The target here is an HPr domain-containing protein from Planctomycetota, and the binder is an antibody Fv, one heavy and one light variable domain. All structures and binding outcomes described here are computed, and none has been measured.

Target sequence: MAGSEPKVTRTVVVNNCEGVHARAATLIAELVRRFDSRVKLANHSDRVEGTDVLQILSLGAAQGEELVIEATGHDAEKVLEALARLFADSFAEN

Starting design, heavy chain then light chain: VH: QVQLVESGGGLIQPGGSLRLSCAASGFTFSSYHMSWVRQAPGKGLEWVSVILTPGNTYYADSVKGRFTISRDNSKNTLYLQMNSLRAEDTAVYYCARLGKKGYTFEYWGQGTLVTVSS VL: QSALTQPPSASGSPGQSVTISCTGTSSDIGGFDSVSWYQQHPGKAPKLMIYEVSKRPSGVPDRFSGSKSGNTASLTVSGLQAEDEADYYCSSFDSTNVRFVFGGGTKLTVL

The predicted pose of the binder on its target:
């Protein structure tokens, strides 16, 4: 529906031992750019734009921390599923 | 209207220290990443440092360990503490506000000159 | 040395078009769309002319346009006017190293 786009949320866990550092933040931002939905990532204190590498880095998300991913748009569920897989795969790191 | 006014530049000997300030007005200061960019006389622009809204900082390799960027959101002021100054640090230092996406230098101050010479 | 390569000078006559190149790497220009262009007149602070590769801020005339292909960004100034004579810098965000990089600058002369 053009007048009301759903807001969908999902909690993910940072599994990689280095946390959300420069490479991980870049992968998140690049993934989000492939979709039309607006995506935000949030921790206890901050809510940042999912396309802004500097903002993502500022979350300081370490191994074991939870982030809430929020998406609004027609492909919101698809981008959340893609992001959930990215986090679950530890940003394709060993 | 966005205004950024730098101050604190001057003449200093090598090895000295200097603190620059940038007074910001016309926008919600705490909502924007802020940066210092410098320009040596007759030369190009060189990024120096950035401070993000949560307080995280990043530095160019040429100044890492010697310069400290900071901000006081209650005073709408950005700072640059410069220690162990070298002749190659001689430049006009610009305060810049990053755009909302965090990777453009959207507004610039007039600059303040730092000269490092014996 | 700058991290991005620009020609040191460019020139054109009034009414002509000039294109200034800016070449980087896959970690900056070749990455996501972070390229911006700045105009600097002598003794003045830089002014943002183009952001996100091709977007113009309010107040910048549409005769300024930007693009990129691979690791090279371009600024095109069409309908050259005397006031376009200035130094032009490209910038990009290097997401791999979390740093901003600038080109060495191009002095544009209007003949």
């Amino acid at each position: 529906m053009a007048g009301s786009e759903p807001k969908v949320t999902r909690t993910v866990v940072v599994n990689n031992c280095e946390g959300v550092h420069a490479r991980a933040a870049t992968l998140i931002a690049e993934l989000v750019r492939r979709f039309d939905s607006r995506v935000k990532l949030a921790n206890h204190s901050d809510r940042v734009e999912g396309t802004d590498v500097l903002q993502i880095l500022s979350l300081g998300a370490a191994q074991g921390e939870e982030l809430v991913i929020e998406a609004t748009g027609h492909d919101a569920e698809k981008v959340l599923e893609a992001l959930a897989r990215l986090f679950a795969d530890s940003f394709a790191e060993n | 209207q966005v205004q950024l006014v730098e101050s604190g530049g001057g003449l200093i000997q090598p090895g000295g220290s200097l603190r620059l300030s940038c007074a910001a007005s016309g926008f919600t200061f705490s909502s924007y990443h802020m940066s210092w960019v410098r320009q040596a006389p007759g030369k190009g622009l060189e990024w120096v440092s950035v401070i993000l809204t949560p307080g995280n900082t990043y530095y160019a390799d040429s100044v890492k360990g010697r310069f400290t960027i900071s901000r006081d959101n209650s005073k709408n002021t950005l700072y640059l503490q410069m220690n162990s100054l070298r002749a190659e640090d001689t430049a006009v230092y610009y305060c810049a506000r990053l755009g909302k996406k965090g990777y453009t230098f959207e507004y610039w101050g007039q600059g303040t000159l730092v000269t490092v010479s014996s | 040395q700058s991290a991005l390569t620009q020609p040191p000078s460019a020139s054109g006559s009034p009414g002509q078009s000039v294109t200034i190149s800016c070449t980087g790497t896959s970690s900056d220009i070749g990455g996501f769309d972070s390229v911006s262009w700045y105009q600097q007149h002598p003794g003045k602070a830089p002014k943002l002319m183009i952001y996100e590769v091709s977007k113009r801020p309010s107040g910048v005339p549409d005769r300024f346009s930007g693009s990129k292909s691979g690791n090279t960004a371009s600024l095109t100034v069409s309908g050259l006017q005397a006031e376009d004579e200035a130094d032009y810098y490209c910038s990009s965000f290097d997401s791999t190293n979390v740093r901003f990089v600038f080109g060495g600058g191009t002095k544009l002369t209007v003949l």

Residues are numbered sequentially along each chain as shown, not by an antibody numbering scheme. The starting design sits over two helical stretches of the target and the loop beside them. One helix offers A22, T26, E30 and R33; the other offers V53, L54, Q55, L57 and S58, with T51 and D52 in the loop just before it. The target's L54 is the hub: heavy H33, heavy L52, light F93 and light F100 all rest against it. Light F32 and light F93 cover the target's V53, heavy P54 lies against S58, and light V98 against A22. Two hydrogen bonds come from the binder's own backbone, from heavy K100 to the target's Q55 and from light S95 to its T26.

Grafting heavy L52R, heavy K101G and light D33T onto the starting design is predicted to loosen its grip on the target. Heavy L52, in CDR-H2, sits against the target's L54; heavy K101, in CDR-H3, only just reaches D52; light D33, in CDR-L1, lies at the edge of the target's R33. The variant's modelled pose is too uncertain to say what the new residues touch. Arginine puts a charge where leucine made a greasy contact, which plausibly hurts, but the three mutations came together and their shares can't be separated. The starting design stays the best so far.

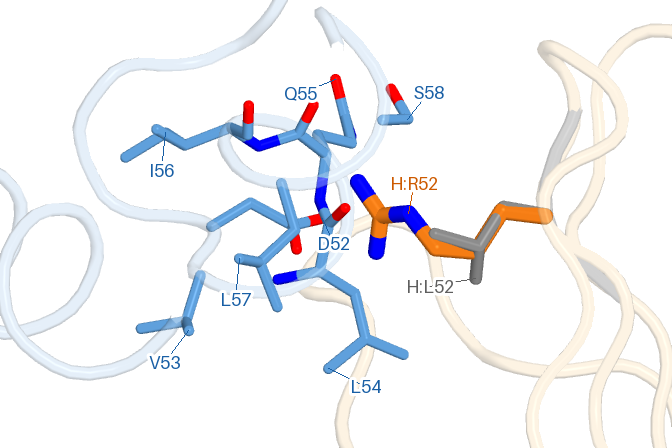
Heavy L52R, with the old side chain in gray, the new one in orange and target residues in blue, including L54, L57 and S58; the variant is laid onto the earlier design's pose. Each close-up shows one of several predicted models, with close polar atoms joined by dashes; a bond that most other predictions lack is treated as absent in the text.

The CDR-L3 mutation F93K in the light chain is predicted to weaken binding to the target. Light F93 lies across the target's V53 and L54, two nonpolar side chains. The model gives no dependable placement for the lysine, so its new contacts are unknown. The likely reason is chemical mismatch: a charged side chain is a poor substitute for a greasy ring over valine and leucine. The mutation is not kept.

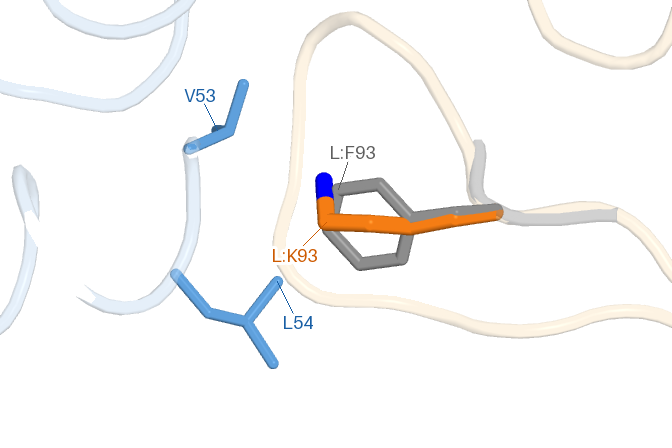
Light F93K beside the target's V53 and L54, with the variant laid onto the earlier design's pose.

With heavy L52E in place, the binder is predicted to underperform the best design so far. This is the CDR-H2 leucine that rests on the target's L54, now changed on its own. The glutamate's position can't be modelled reliably, but an acidic side chain probably pays a price for sitting among nonpolar neighbors. The leucine stays.

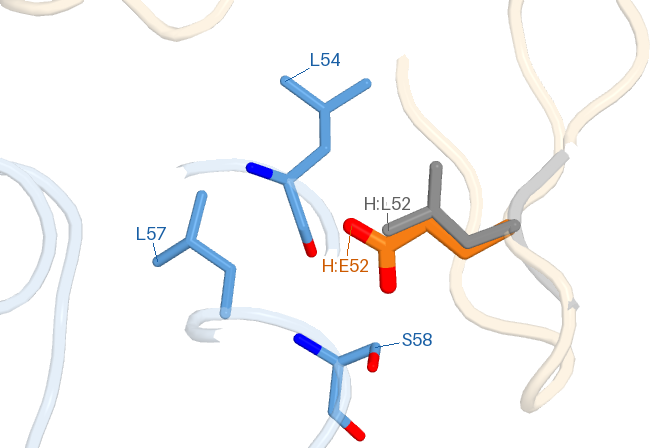
Heavy L52E near the target's L54, L57 and S58, with the variant laid onto the earlier design's pose.

For the variant heavy K100R, predicted affinity for the target is similar to that of the best design so far. Heavy K100, in CDR-H3, hydrogen-bonds to the target's Q55 through its backbone. In the variant that bond is gone from the model, and the arginine merely comes near D52. The contacts alone would suggest a loss, so they don't explain the tie; keeping the positive charge may help. The variant is no improvement, so lysine remains.

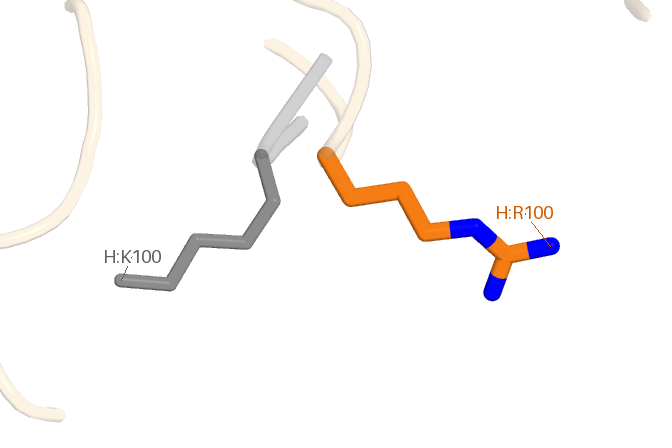
Heavy K100R, where no target residue is close enough to be drawn.

If the binder is given heavy G102N, it will likely bind the target better. Heavy G102, in CDR-H3, makes only marginal contact with the target's D52 and L54, and the asparagine makes no lasting contact at all. The visible gain is next door: the side chain of heavy Y103 now hydrogen-bonds to D52 and to the backbone of V53, while light F100 loses its contact with L54. The mutation therefore seems to act indirectly, through its neighbor. Heavy N102 is carried forward in the new best design.

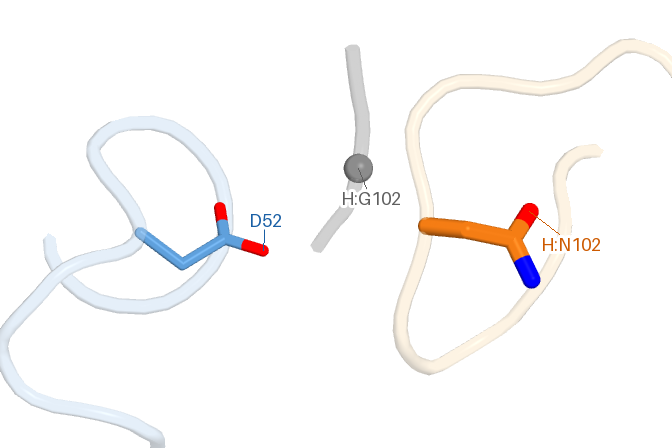
Heavy G102N, with the target's D52 drawn.

Engineered into the best design so far, the heavy K101Y mutation is predicted to loosen binding to the target. Heavy K101 lies in CDR-H3, at the fringe of the target's D52 and Q55. The tyrosine settles more firmly against Q55, yet heavy H33 loses its place on L54. Trading a contact with a nonpolar leucine for one with a polar glutamine looks like a poor exchange. Lysine is retained.

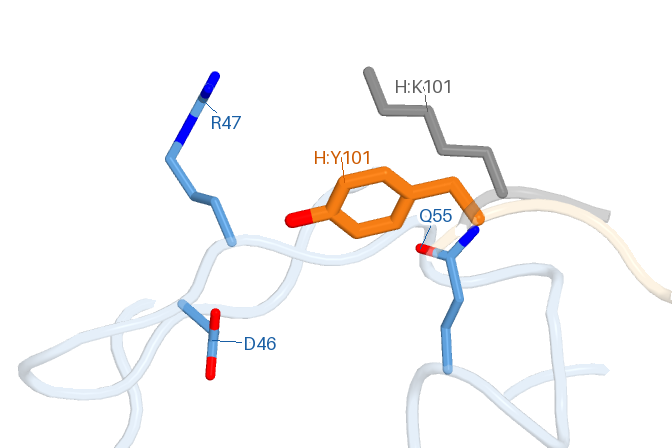
Heavy K101Y near the target's D46, R47 and Q55.

Grafting heavy Y58F onto the best design so far is predicted to loosen its grip on the target. Heavy Y58, in CDR-H2, rests on the target's L57, and the phenylalanine's placement is too uncertain to compare. The mutation removes only a hydroxyl, so that group probably matters, but no contact in the model shows it bonding to the target. The contacts leave this result largely unexplained, and tyrosine stays.

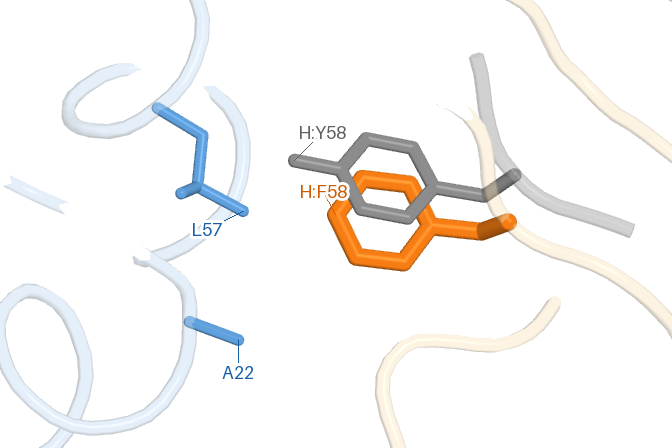
Heavy Y58F near the target's A22 and L57.

The triple mutation heavy N56E, heavy K101R and light F100D is predicted to weaken binding to the target by a large margin. All three positions, in CDR-H2, CDR-H3 and CDR-L3 respectively, start with only light contact: heavy N56 with the target's L57, heavy K101 with D52 and Q55, and light F100 with L54. The variant has no trustworthy pose. Two new acids beside leucines are a plausible burden, but nothing here isolates any one of the three. None is kept.

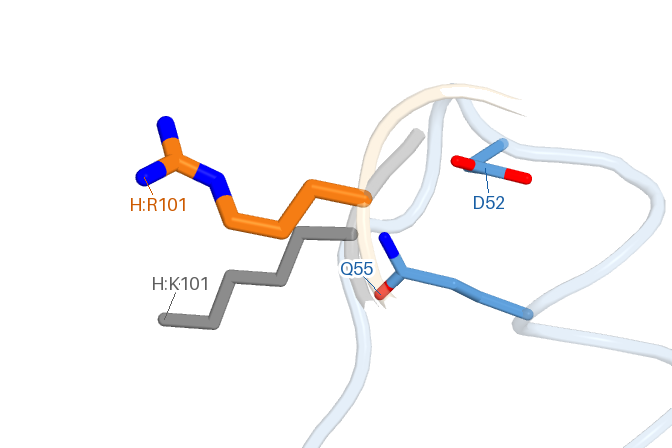
Heavy K101R near the target's D52 and Q55, with the variant laid onto the earlier design's pose.

With heavy Y103V in place, the binder is predicted to underperform the best design so far. Heavy Y103, in CDR-H3, uses its side chain to hydrogen-bond to the target's D52 and to the backbone of V53, while also lying against D52 and L54. The valine keeps only the contact with L54. The whole pose shifts, and light F32 picks up a contact with T26. Valine's side chain can't hydrogen-bond, which probably accounts for much of the loss. Tyrosine stays.

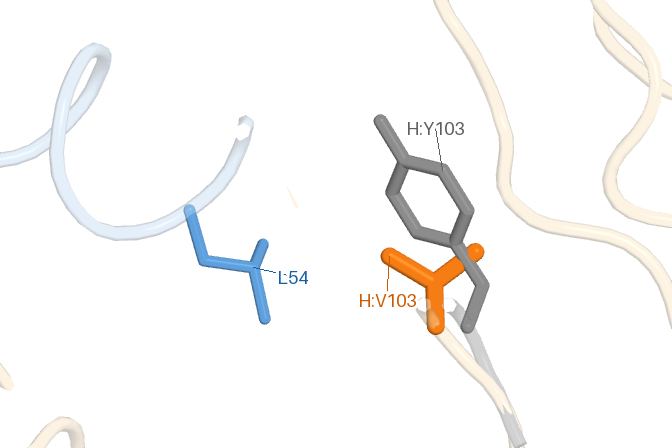
Heavy Y103V near the target's L54, with the old binder laid onto the new pose.

For the variant light V98F, predicted affinity for the target is far lower than that of the best design so far. Light V98, in CDR-L3, fits against the target's A22 and L57. No reliable position emerges for the phenylalanine. Since both side chains are nonpolar, size is the likelier problem: the ring may simply be too large for this spot. Valine is kept.

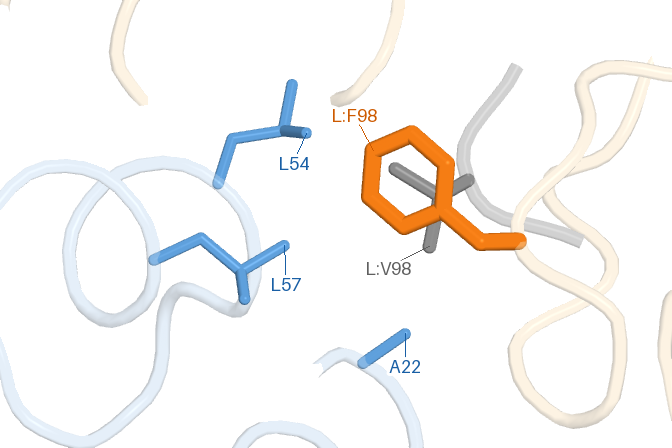
Light V98F near the target's A22, L54 and L57.

If the binder is given heavy L52Y, it will likely bind the target much worse. In the best design so far, heavy L52 rests on both L54 and L57 of the target. The tyrosine can't be placed with confidence. It is bulkier than leucine and carries a polar hydroxyl, either of which may spoil a compact, greasy contact. Leucine remains.

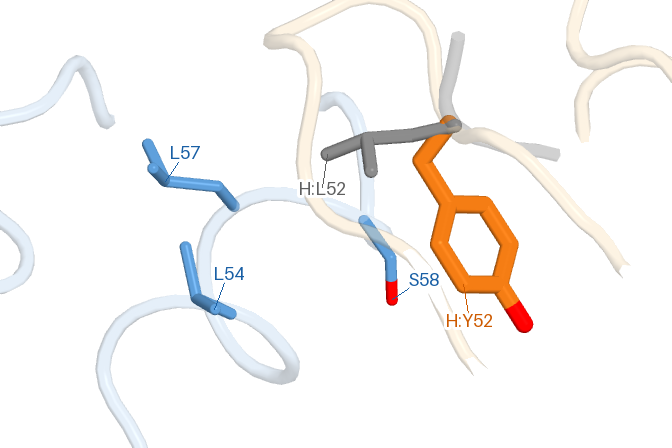
Heavy L52Y near the target's L54, L57 and S58.

Engineered into the best design so far, heavy P54N, heavy N102G and light F32Y together are predicted to tighten binding to the target by a large margin. In CDR-H2, the proline only leaned on the target's S58; the asparagine still does, and its side chain also hydrogen-bonds to the S58 backbone. In CDR-L1, light F32 covered A29, R33 and V53, whereas the tyrosine hydrogen-bonds to E30 and lies against E30 and R33. Heavy 102 returns to its original glycine and, like the asparagine before it, has no lasting contact. Elsewhere, heavy Y103 exchanges its bond to D52 for one to the T51 backbone and gains contact with V53, and the light S95 side chain bonds to T26. The added polar groups plausibly help, though the gain belongs to the set. All three mutations are carried forward.

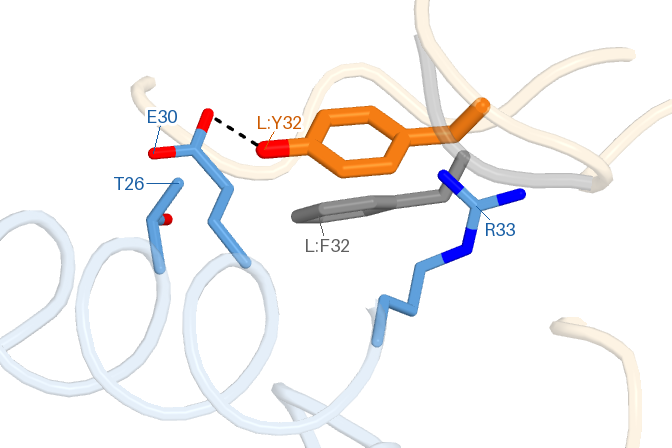
Light F32Y near the target's T26, E30 and R33, with the old binder laid onto the new pose.

Grafting heavy Y58F onto this new best design is predicted to loosen its grip on the target severely. Heavy Y58 now only skims the target's L57, and the phenylalanine actually sits more squarely on it. Heavy N56 also gains a side-chain hydrogen bond to the L57 backbone, and light Y32 reaches V53. Against that, heavy Y103 and light S95 both let go of V53, and light S95 loses its bond to T26. Those losses seem to outweigh the gains, although why a missing hydroxyl would cause them isn't clear. Tyrosine stays.

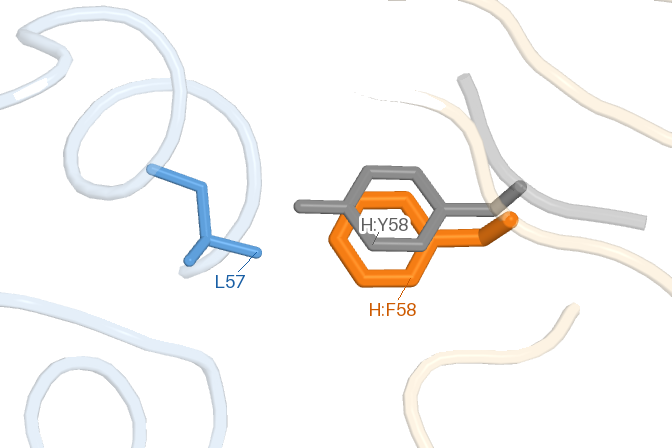
Heavy Y58F, with the target's L57 drawn.

The triple mutation heavy L52F, heavy N54Y and heavy Y103F is predicted to weaken binding to the target by a large margin. The pose shifts. Heavy F52 keeps L54 and S58 but loses L57. Heavy Y54 gives up S58 to hydrogen-bond to the target's N43 and D46 and lie against L59. Heavy F103 rests on L54, Q55 and S58, without the bonds to the T51 and V53 backbone. Heavy N56 gains a bond to the L57 backbone and light Y32 a contact with D52, but heavy H33 leaves L54, light Y32 leaves R33, and light S95 loses its bond to T26. Phenylalanine's inability to hydrogen-bond at heavy 103 may contribute, but the three effects can't be separated. None is kept.

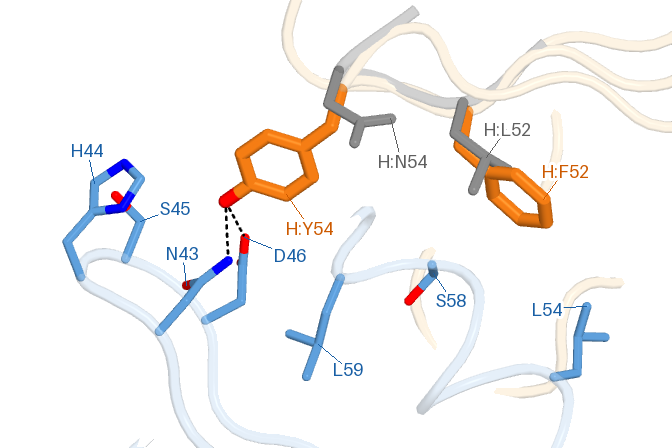
Heavy N54Y and heavy L52F near target residues including N43, D46, L54, S58 and L59, with the old binder laid onto the new pose.

With light F93Y in place, the binder is predicted to fall far short of the best design so far. Light F93 still covers the target's V53 and L54, and the tyrosine's pose is not reliable. The ring is retained, so the added polar hydroxyl is the likely difficulty against two nonpolar side chains. Phenylalanine stays.

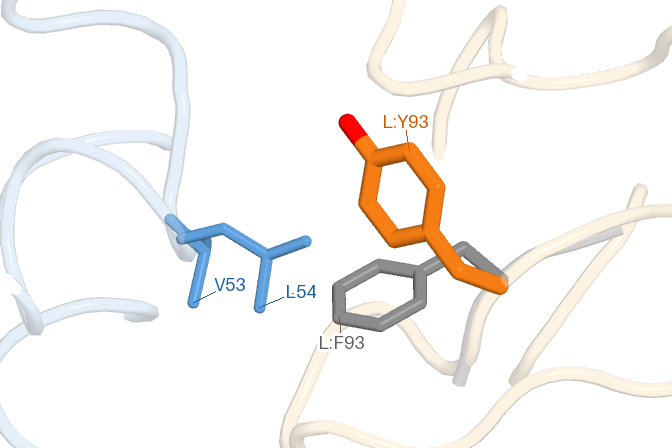
Light F93Y beside the target's V53 and L54, with the variant laid onto the earlier design's pose.

The overall best is therefore the design carrying heavy P54N and light F32Y, with heavy 102 back to glycine. It is predicted to bind far better than the starting design, and its modelled interface is confident.

Final design, heavy chain then light chain: VH: QVQLVESGGGLIQPGGSLRLSCAASGFTFSSYHMSWVRQAPGKGLEWVSVILTNGNTYYADSVKGRFTISRDNSKNTLYLQMNSLRAEDTAVYYCARLGKKGYTFEYWGQGTLVTVSS VL: QSALTQPPSASGSPGQSVTISCTGTSSDIGGYDSVSWYQQHPGKAPKLMIYEVSKRPSGVPDRFSGSKSGNTASLTVSGLQAEDEADYYCSSFDSTNVRFVFGGGTKLTVL

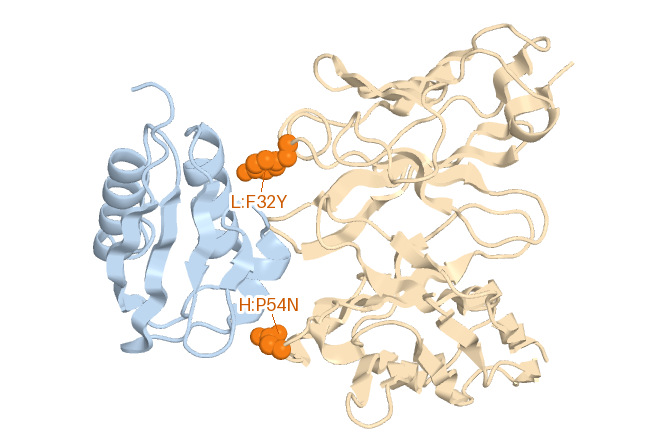
The whole final complex, target in pale blue and binder in pale orange, with the side chains that differ from the start as orange spheres.

What the predictions favor is a greasy center with polar contacts around it. Over the target's V53, L54 and L57, they favor leucine at heavy 52, phenylalanine at light 93 and valine at light 98. Charge was predicted to hurt at the first two, and so was tyrosine; a larger ring was predicted to hurt at light 98. Around that center, tyrosine at heavy 103 suits the exposed backbone of T51 and V53, and losing its hydroxyl is best avoided. Heavy Y58 is also worth keeping, since phenylalanine fared worse in two backgrounds, though the contacts don't say why. Asparagine at heavy 54, reaching the S58 backbone, and tyrosine at light 32, reaching E30, look favorable, but they were only tested together. The CDR-H3 lysines differ: heavy 100 tolerates arginine, while every change at heavy 101 came with a loss, only one of them tested alone. Heavy 102 depends on context, as asparagine helped once, yet glycine belongs to the best design.